Mutating a minibinder against bacterial peptide deformylase

The target was bacterial peptide deformylase: MIKTLPLPLEIYPSQILREKARELKQKELQNQEIKQLILNMAKTMRENAGVGLAAPQIGVSKRIALIEILSDNPRYPNQREVSLVVLINPKITRRSFHKELGEEGCLSIPEVFGLVKRSLKIKVKALDQEGKKIKFKATGFFARVIQHEVDHLNGVLFIDKTKEITKGKEILESMTNNF

The starting minibinder, and first baseline, was: QEFEFEVDPEIEEELREVVKKKLAIFATLPDGREIEIKPKAFGLFALNGKPYFLLIDEDGNEYLVLQENADIEEEE

The predicted pose of the binder on its target:
């Protein structure tokens, strides 16, 4: 019996998407429930062709984010590949003043896209899935995805930061009126 | 005059927050070394089409920094 299953996405304007997610204590990372959550998040992200996923997007208010960028991703093709990265309690400790405007979408806000200005380069501190401290620099699209996912952990959505909705403006407006 | 001056209001606001919160700016020098600057004052301008910061620390030292080579410290 396979225990790794995709989880239902929380869809805007779901309240959990606006909450500040809770930090995990290092001893919690030995918990099989957290290990299984990470596996289920990865499956959810992959089955939805996502390049990133934050735990609030699957109904869990914990500071866990995943990034995986495959060159054949149908949503974001032709990006530099990034093998699965698990970020627990991530913090962006530095960011460049140099920013780039780029298009973003979100699995929790389907069919809506907008232009968002993000720092080109960042430094990140986090724990990996085994609870080990990691520190690294990210640039470009990888940096964009990390900034997007860290925002989720703080209850911030890309629609809060977009300079222009490029697709789905009417869809976005209806989401607040038809729930 | 022939001065090119371009002020990005978002960058200016970020610099104001750096000064207000006493954060650091990290600048990468041409030789690859990194220096830490805690500015008390700043100026923004363009030189040859590239944006620069003039940063002044509490000791009155002046730093001319290419914007693209500067990072802002984030608070925890």
């Amino acid at each position: 019996m396979i225990k790794t299953l995709p989880l239902p996405l929380e869809i805007y304007p779901s309240q959990i998407l606006r909450e500040k997610a809770r930090e995990l204590k290092q001893k919690e990372l030995q918990n099989q429930e957290i290990k299984q959550l990470i596996l289920n998040m990865a499956k959810t992200m992959r089955e939805n062709a996502g390049v990133g996923l934050a735990a609030p997007q699957i109904g869990v208010s914990k500071r866990i984010a995943l990034i995986e960028i495959l060159s054949d991703n149908p949503r974001y093709p032709n990006q530099r590949e990034v093998s699965l990265v698990v970020l627990i309690n991530p913090k962006i400790t530095r960011r460049s003043f140099h920013k780039e405007l780029g298009e973003e979408g979100c699995l929790s806000i389907p069919e809506v896209f907008g232009l968002v200005k993000r720092s080109l380069k960042i430094k990140v501190k986090a724990l990996d899935q085994e609870g080990k401290k990691i520190k690294f620099k990210a640039t470009g699209f990888f940096a964009r995805v990390i900034q997007h996912e860290v925002d989720h952990l703080n209850g911030v959505l890309f629609i809060d930061k977009t300079k222009e909705i490029t697709k789905g403006k009417e869809i976005l407006e209806s989401m607040t009126n038809n729930f | 005059q022939e001065f090119e001056f371009e002020v990005d209001p978002e960058i200016e606001e970020e610099l104001r927050e750096v000064v207000k919160k006493k954060l650091a700016i990290f600048a990468t020098l041409p030789d690859g070394r990194e220096i830490e600057i805690k500015p008390k004052a700043f100026g923004l301008f363009a030189l040859n089409g590239k944006p620069y910061f003039l940063l002044i620390d509490e000791d009155g030292n002046e730093y001319l920094v290419l914007q693209e080579n500067a990072d802002i410290e984030e608070e925890e």

All structures and binding outcomes described here were computed predictions, not measurements.

The first variant combined F26Y, D71E, E73D and E74L. The binder's Phe26 lay against target Arg94, while Asp71 formed a salt bridge with that arginine and touched Arg95 and Ser96. Binder Glu73 grazed Thr93 and Arg94, and Glu74 rested on Ile92, Thr93 and Arg95, with a backbone hydrogen bond to Thr93 and a salt bridge to Arg95. For predicted binding, the set was beneficial, and it became the baseline. Leu74 gave up the salt bridge but kept the other contacts, Glu71 added packing against Arg94, and binder Glu75 replaced Glu76 as the partner of target Lys125. Better packing may have helped, but no single mutation could be credited.

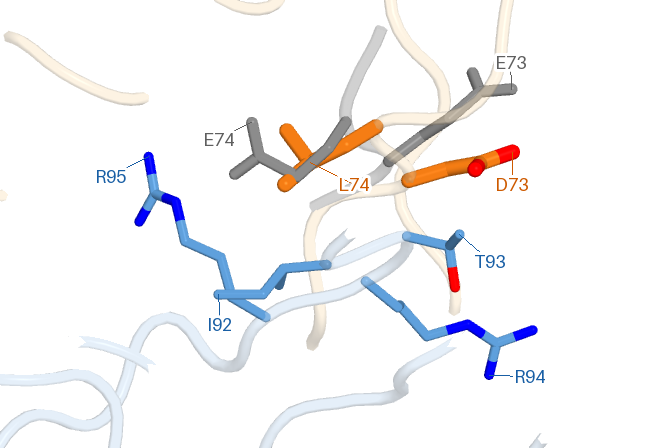
E74L and E73D near target Ile92, Thr93, Arg94 and Arg95, with old side chains gray, new ones orange and target residues blue. Each close-up shows one of several predicted models, with close polar atoms joined by dashes; the description keeps to bonds found in a majority of the models.

F53V changed a binder strand residue that sat against target Phe97. What it produced was far weaker predicted binding, and the baseline stayed. Val53 made no lasting contact with the target, and a new hydrogen bond between binder Glu68 and target Lys121 did not compensate. Valine was probably too short to stand in for the aromatic ring.

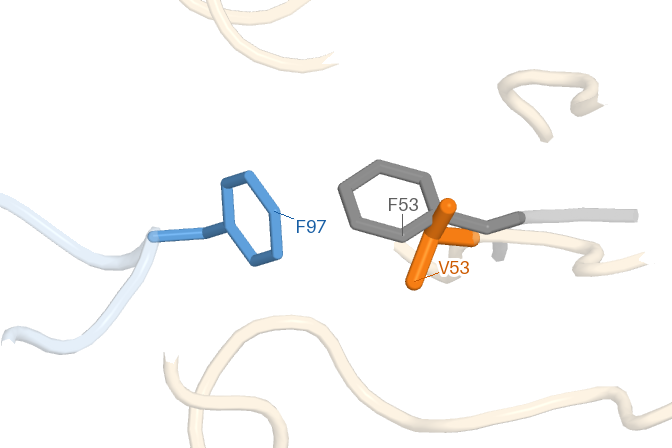
F53V beside target Phe97.

E75N altered a binder loop residue that touched target Thr93 and paired with Lys125. Applied to the baseline, it was about neutral for modelled binding and was not kept. Asn75 still touched Thr93 but lost the salt bridge, suggesting that this charge pair near the binder's end contributed little.

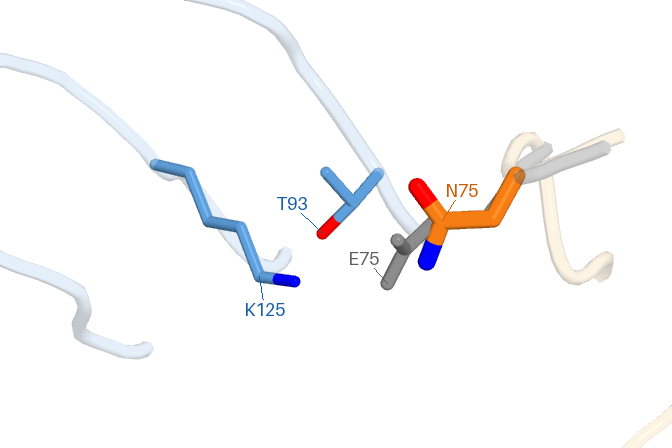
E75N with target Thr93 and Lys125.

E14A and F53L came together. Glu14, in the binder's first helix, had formed salt bridges with target Arg95 and Lys99, and Phe53 had leaned on Phe97. With both swapped in, the design ended up a far weaker predicted binder and was dropped. Ala14 lost both bridges and only brushed Phe97, while Leu53 still reached that ring. The missing charge, the missing aromatic side chain or both could have been responsible.

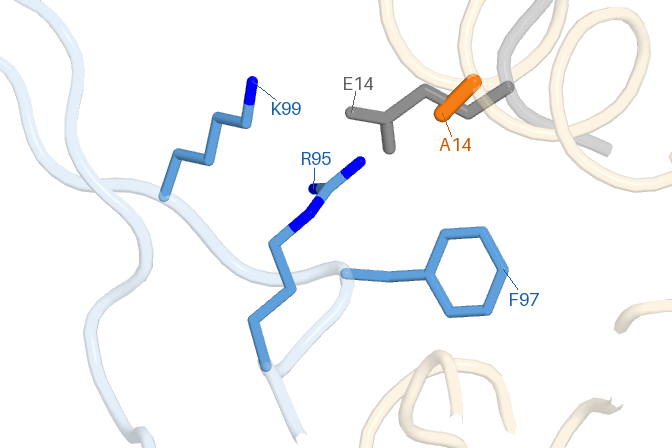
E14A with target Arg95, Phe97 and Lys99.

A70L, E71R, I72E and D73L rewrote the binder strand that ran alongside the target. Ala70 and Ile72 had made backbone hydrogen bonds to target Phe97 and Arg95, respectively, and both touched Phe97. Glu71 had paired with Arg94, and Asp73 had grazed Thr93 and Arg94. For predicted binding, the combination was strongly detrimental and was rejected. The binder could not be placed reliably, so its contacts were unknown. Repulsion between binder Arg71 and target Arg94, or crowding by Leu70, may have disrupted the strand pairing.

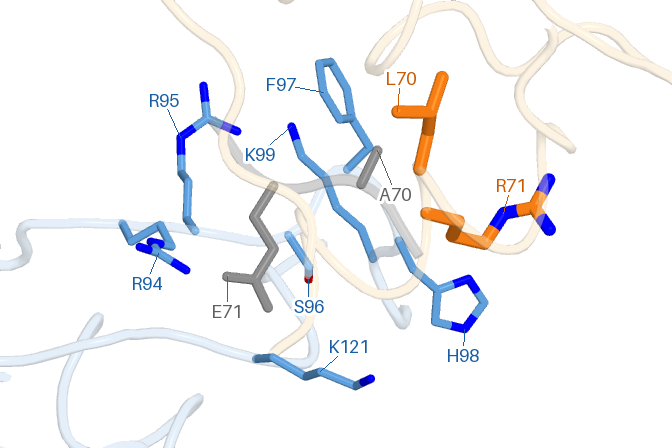
E71R and A70L, laid onto the earlier design's pose, with target Arg94 through Lys99 and Lys121.

E10A and E34S replaced two binder glutamates: Glu10 on the helix, paired with target Lys117 and Lys163, and Glu34 on the second strand, paired with Arg94. The result was weaker computed binding, so neither was kept. Neither small side chain held a steady contact. Losing charge pairs on this basic surface was the likely cost, though the share of each position was unresolved.

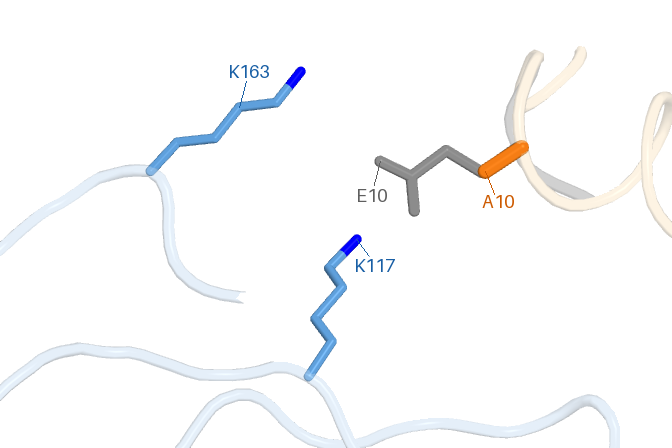
E10A with target Lys117 and Lys163.

L74T changed the binder loop leucine that lay across target Ile92, Thr93 and Arg95. Applied to the baseline, it disfavored predicted binding, and leucine stayed. Thr74 kept the backbone bond to Thr93 and the contact with Arg95, but traded its other packing for hydrogen bonds to the backbone of Ile92, Thr93 and Arg94. Those bonds, which compete with water, were apparently worth less than leucine's nonpolar contact.

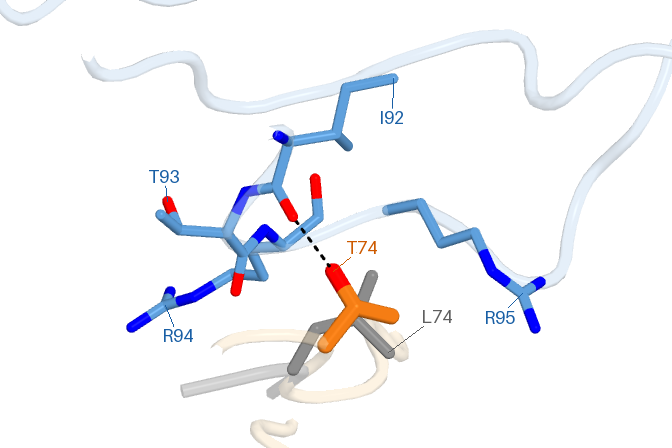
L74T with target Ile92, Thr93, Arg94 and Arg95.

D73N removed the charge from a binder strand residue that only skimmed target Thr93 and Arg94. With it swapped in, the design was predicted to bind much like the baseline, which remained in place. Asn73 made the same faint contacts, so the charge itself seemed to matter little here.

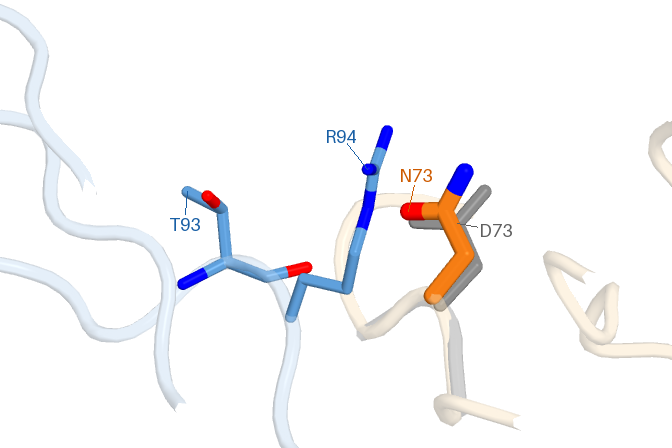
D73N beside target Thr93 and Arg94.

E14Y and E34Q replaced binder Glu14, the partner of target Arg95 and Lys99, and Glu34, a partner of Arg94. For modelled binding, the pair was highly detrimental and was set aside. Tyr14 lay against Lys99 and hydrogen-bonded to it, while Gln34 had no stable contact. Neutral polar groups appeared to be poor substitutes for a carboxylate at one or both sites.

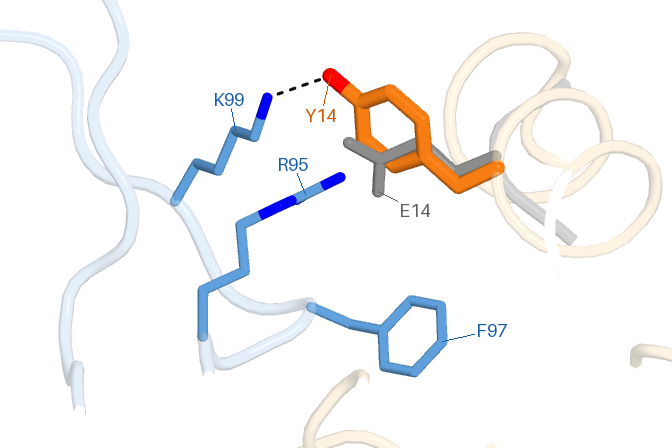
E14Y with target Arg95, Phe97 and Lys99.

Q67E and I72A followed. The binder's loop residue Gln67 had brushed target Phe97, and Ile72 had touched that ring while bonding to the Arg95 backbone. What they produced was tighter predicted binding, and both entered the baseline. Ala72 kept both contacts, and Glu67 lightly touched Phe97 and His98. Elsewhere, binder Leu74 gained contact with Arg94, and Glu14 lost its bridge to Arg95. A smaller residue at 72 may have let the strands settle together, or the added negative charge may have suited the basic surface, but the two were not tested apart.

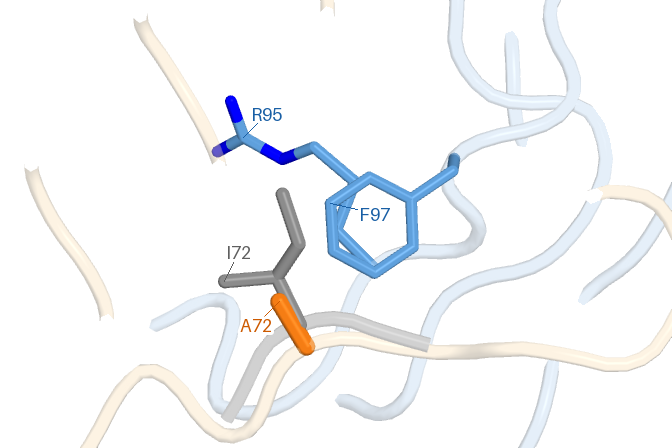
I72A with target Arg95 and Phe97.

E14D and L74I changed binder Glu14, which now touched target Phe97 and paired with Lys99, and Leu74, which spanned Ile92 through Arg95. Applied to the new baseline, they disfavored computed binding and were discarded. Both new residues kept the same partners. Binder Glu10 gained a bridge to Lys99, while Glu75 lost Thr93 and Lys125. Since the Lys125 bridge had seemed dispensable earlier, the contacts did not clearly explain the decline.

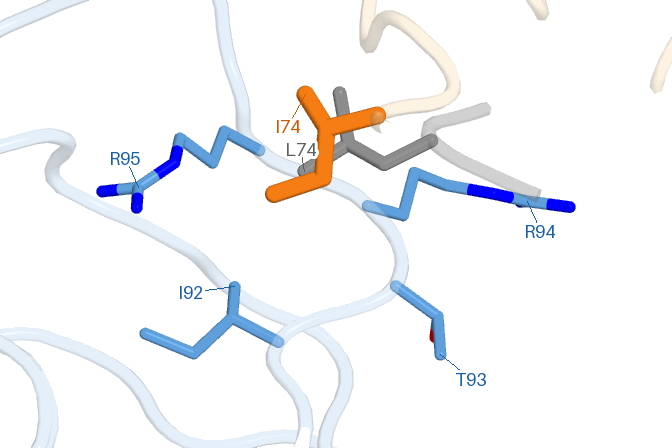
L74I with target Ile92, Thr93, Arg94 and Arg95.

Another variant combined E10D, I11M, E14R and L74I. On the binder helix, Glu10 had paired with target Lys117, Glu14 had paired with Lys99, and Ile11 had rested on Phe97; Leu74 had covered Ile92 through Arg95. With these swapped in, the design ended up a much weaker predicted binder, and the baseline held. Asp10 switched to Lys99, Met11 scarcely reached Phe97, and Ile74 kept leucine's contacts. Arg14 hydrogen-bonded to the backbone of Arg95 and Ser96 but brought its positive charge close to Arg95. That repulsion and looser packing around Phe97 were plausible causes.

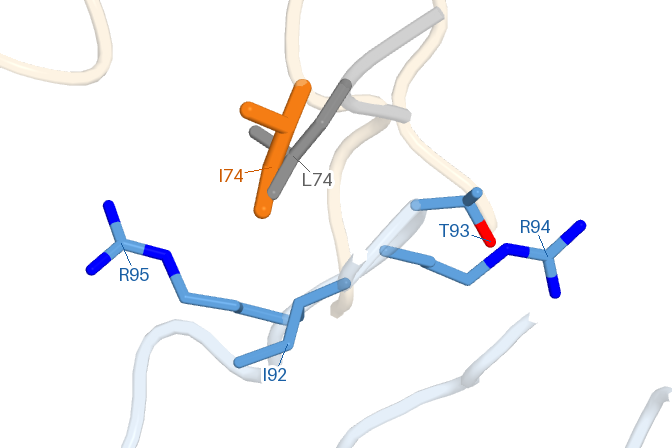
L74I against target Ile92 through Arg95.

E10V and E71D changed binder Glu10, paired with target Lys117, and Glu71, which lay along Arg94, Arg95 and Ser96 and bridged to Arg94. For predicted binding, they were detrimental and were not carried forward. Asp71 preserved its position's contacts, whereas Val10 lost the salt bridge and merely grazed Lys99 and Lys163. This suggested a cost from removing the helix charge, although shortening residue 71 could also have mattered.

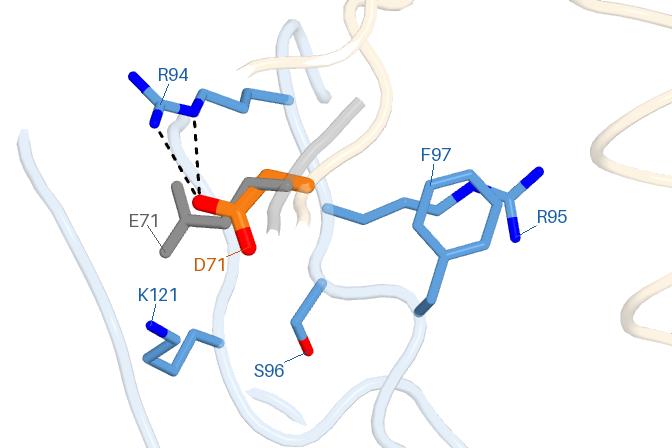
E71D with target Arg94, Arg95, Ser96, Phe97 and Lys121.

I11V, E14L, E71K and L74Y were made together. Binder Ile11 and Glu14 had touched target Phe97, Glu14 and Glu71 had paired with Lys99 and Arg94, respectively, and Leu74 had covered Ile92 through Arg95. What they produced was far weaker modelled binding, and none was retained. No dependable bound arrangement emerged. Removing one negative charge and reversing another probably conflicted with the basic surface, though the other mutations may have contributed.

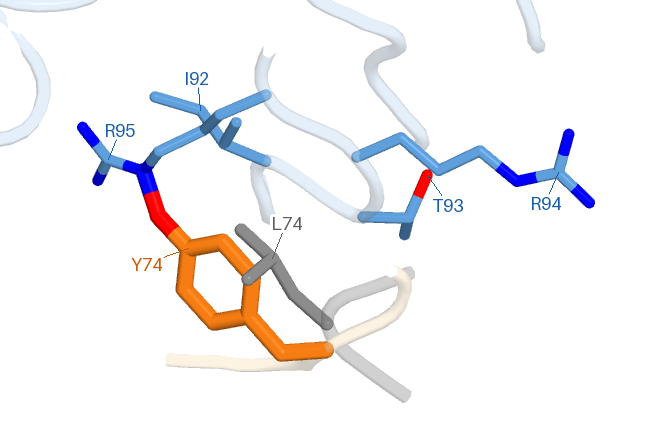
L74Y with target Ile92, Thr93, Arg94 and Arg95.

L15K, E34D, A70E and D73N made up the next variant. Binder Leu15 and Ala70 had both sat against target Phe97, with Ala70 also bonded to its backbone. Glu34 had paired with Arg94, and Asp73 had skimmed Thr93. Applied to the baseline, the set strongly disfavored predicted binding and was rejected. The binder's placement was too uncertain to assign contacts. Because D73N alone had been about neutral, likelier causes were the charges introduced around the nonpolar Phe97 ring or the shorter reach of Asp34.

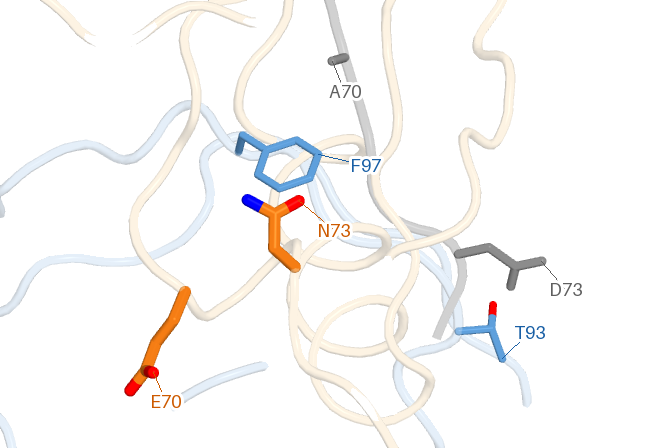
A70E and D73N, laid onto the earlier design's pose, with target Thr93 and Phe97.

I11M and E34W replaced binder Ile11, in contact with target Phe97, and Glu34, paired with Arg94. With both swapped in, the design ended up a weaker predicted binder and was dropped. Met11 and Trp34 made only glancing contact with those partners. Binder Glu10 also lost its bridge to Lys117 and Glu14 its contact with Phe97, although Glu67 settled against His98. A poorer helix fit and the lost Arg94 bridge could each have contributed.

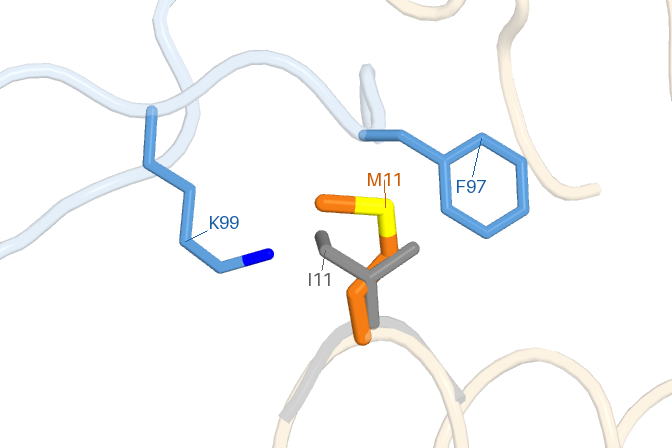
I11M with target Phe97 and Lys99.

D73E restored the starting residue at a binder strand position where aspartate only brushed target Thr93. For predicted binding, it was beneficial, and it joined the baseline. Glu73 touched Thr93 just as lightly, while binder Leu74 lost contact with Arg94 and Glu75 lost Thr93 and Lys125. These contacts did not explain the gain.

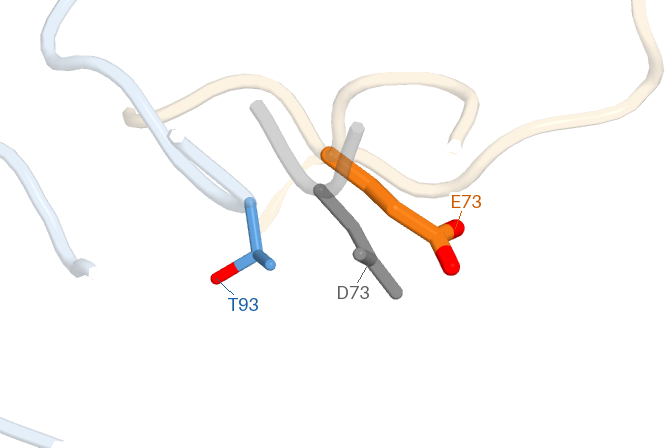
D73E beside target Thr93.

That variant was the best overall, differing from the start by F26Y, Q67E, D71E, I72A and E74L. Its interface was modelled with confidence, and it was predicted to bind far better than the starting design.

Its sequence was: QEFEFEVDPEIEEELREVVKKKLAIYATLPDGREIEIKPKAFGLFALNGKPYFLLIDEDGNEYLVLEENAEAELEE

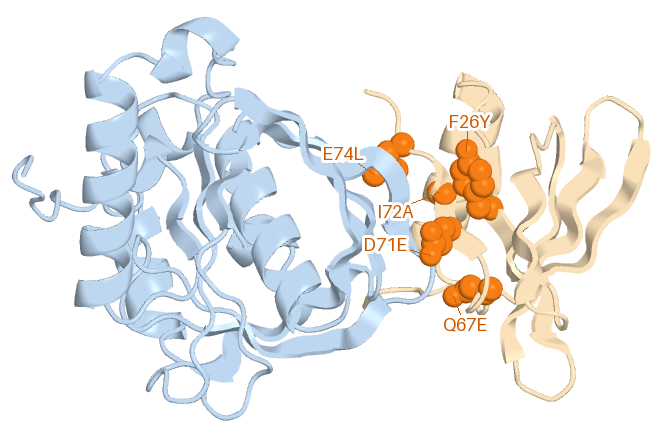
The whole final complex, with the target pale blue, the binder pale orange and side chains that differ from the start as orange spheres.

The predictions favored a binder that paired its backbone with the target's and surrounded target Phe97 with nonpolar side chains. Binder Ala70, Ala72 and Leu74 made the backbone hydrogen bonds, to Phe97, Arg95 and Thr93, respectively. Binder Ile11, Leu15, Ile25, Phe53 and both alanines enclosed the ring, with the clearest evidence supporting a large residue such as phenylalanine at 53. Leucine was preferred to threonine at 74, while Ala72, Glu67 and Tyr26 were supported only in combination with other mutations.

Around that core, the predictions favored acidic binder residues facing the target's basic ones: Glu14 at Lys99, Glu34 and Glu71 at Arg94, and the unvaried Asp8 at Lys117. Glu10 also seemed worth keeping, although its salt bridge was absent from the final model. Glutamate was preferred to aspartate at 73, and the charge at 75 mattered little. The changes to avoid were shrinking residue 53 and putting a small polar residue at 74, and, on the less direct evidence of combined mutations, replacing Ile11, placing charges at 15 or 70, and neutralizing or reversing the acids at 14, 34 and 71.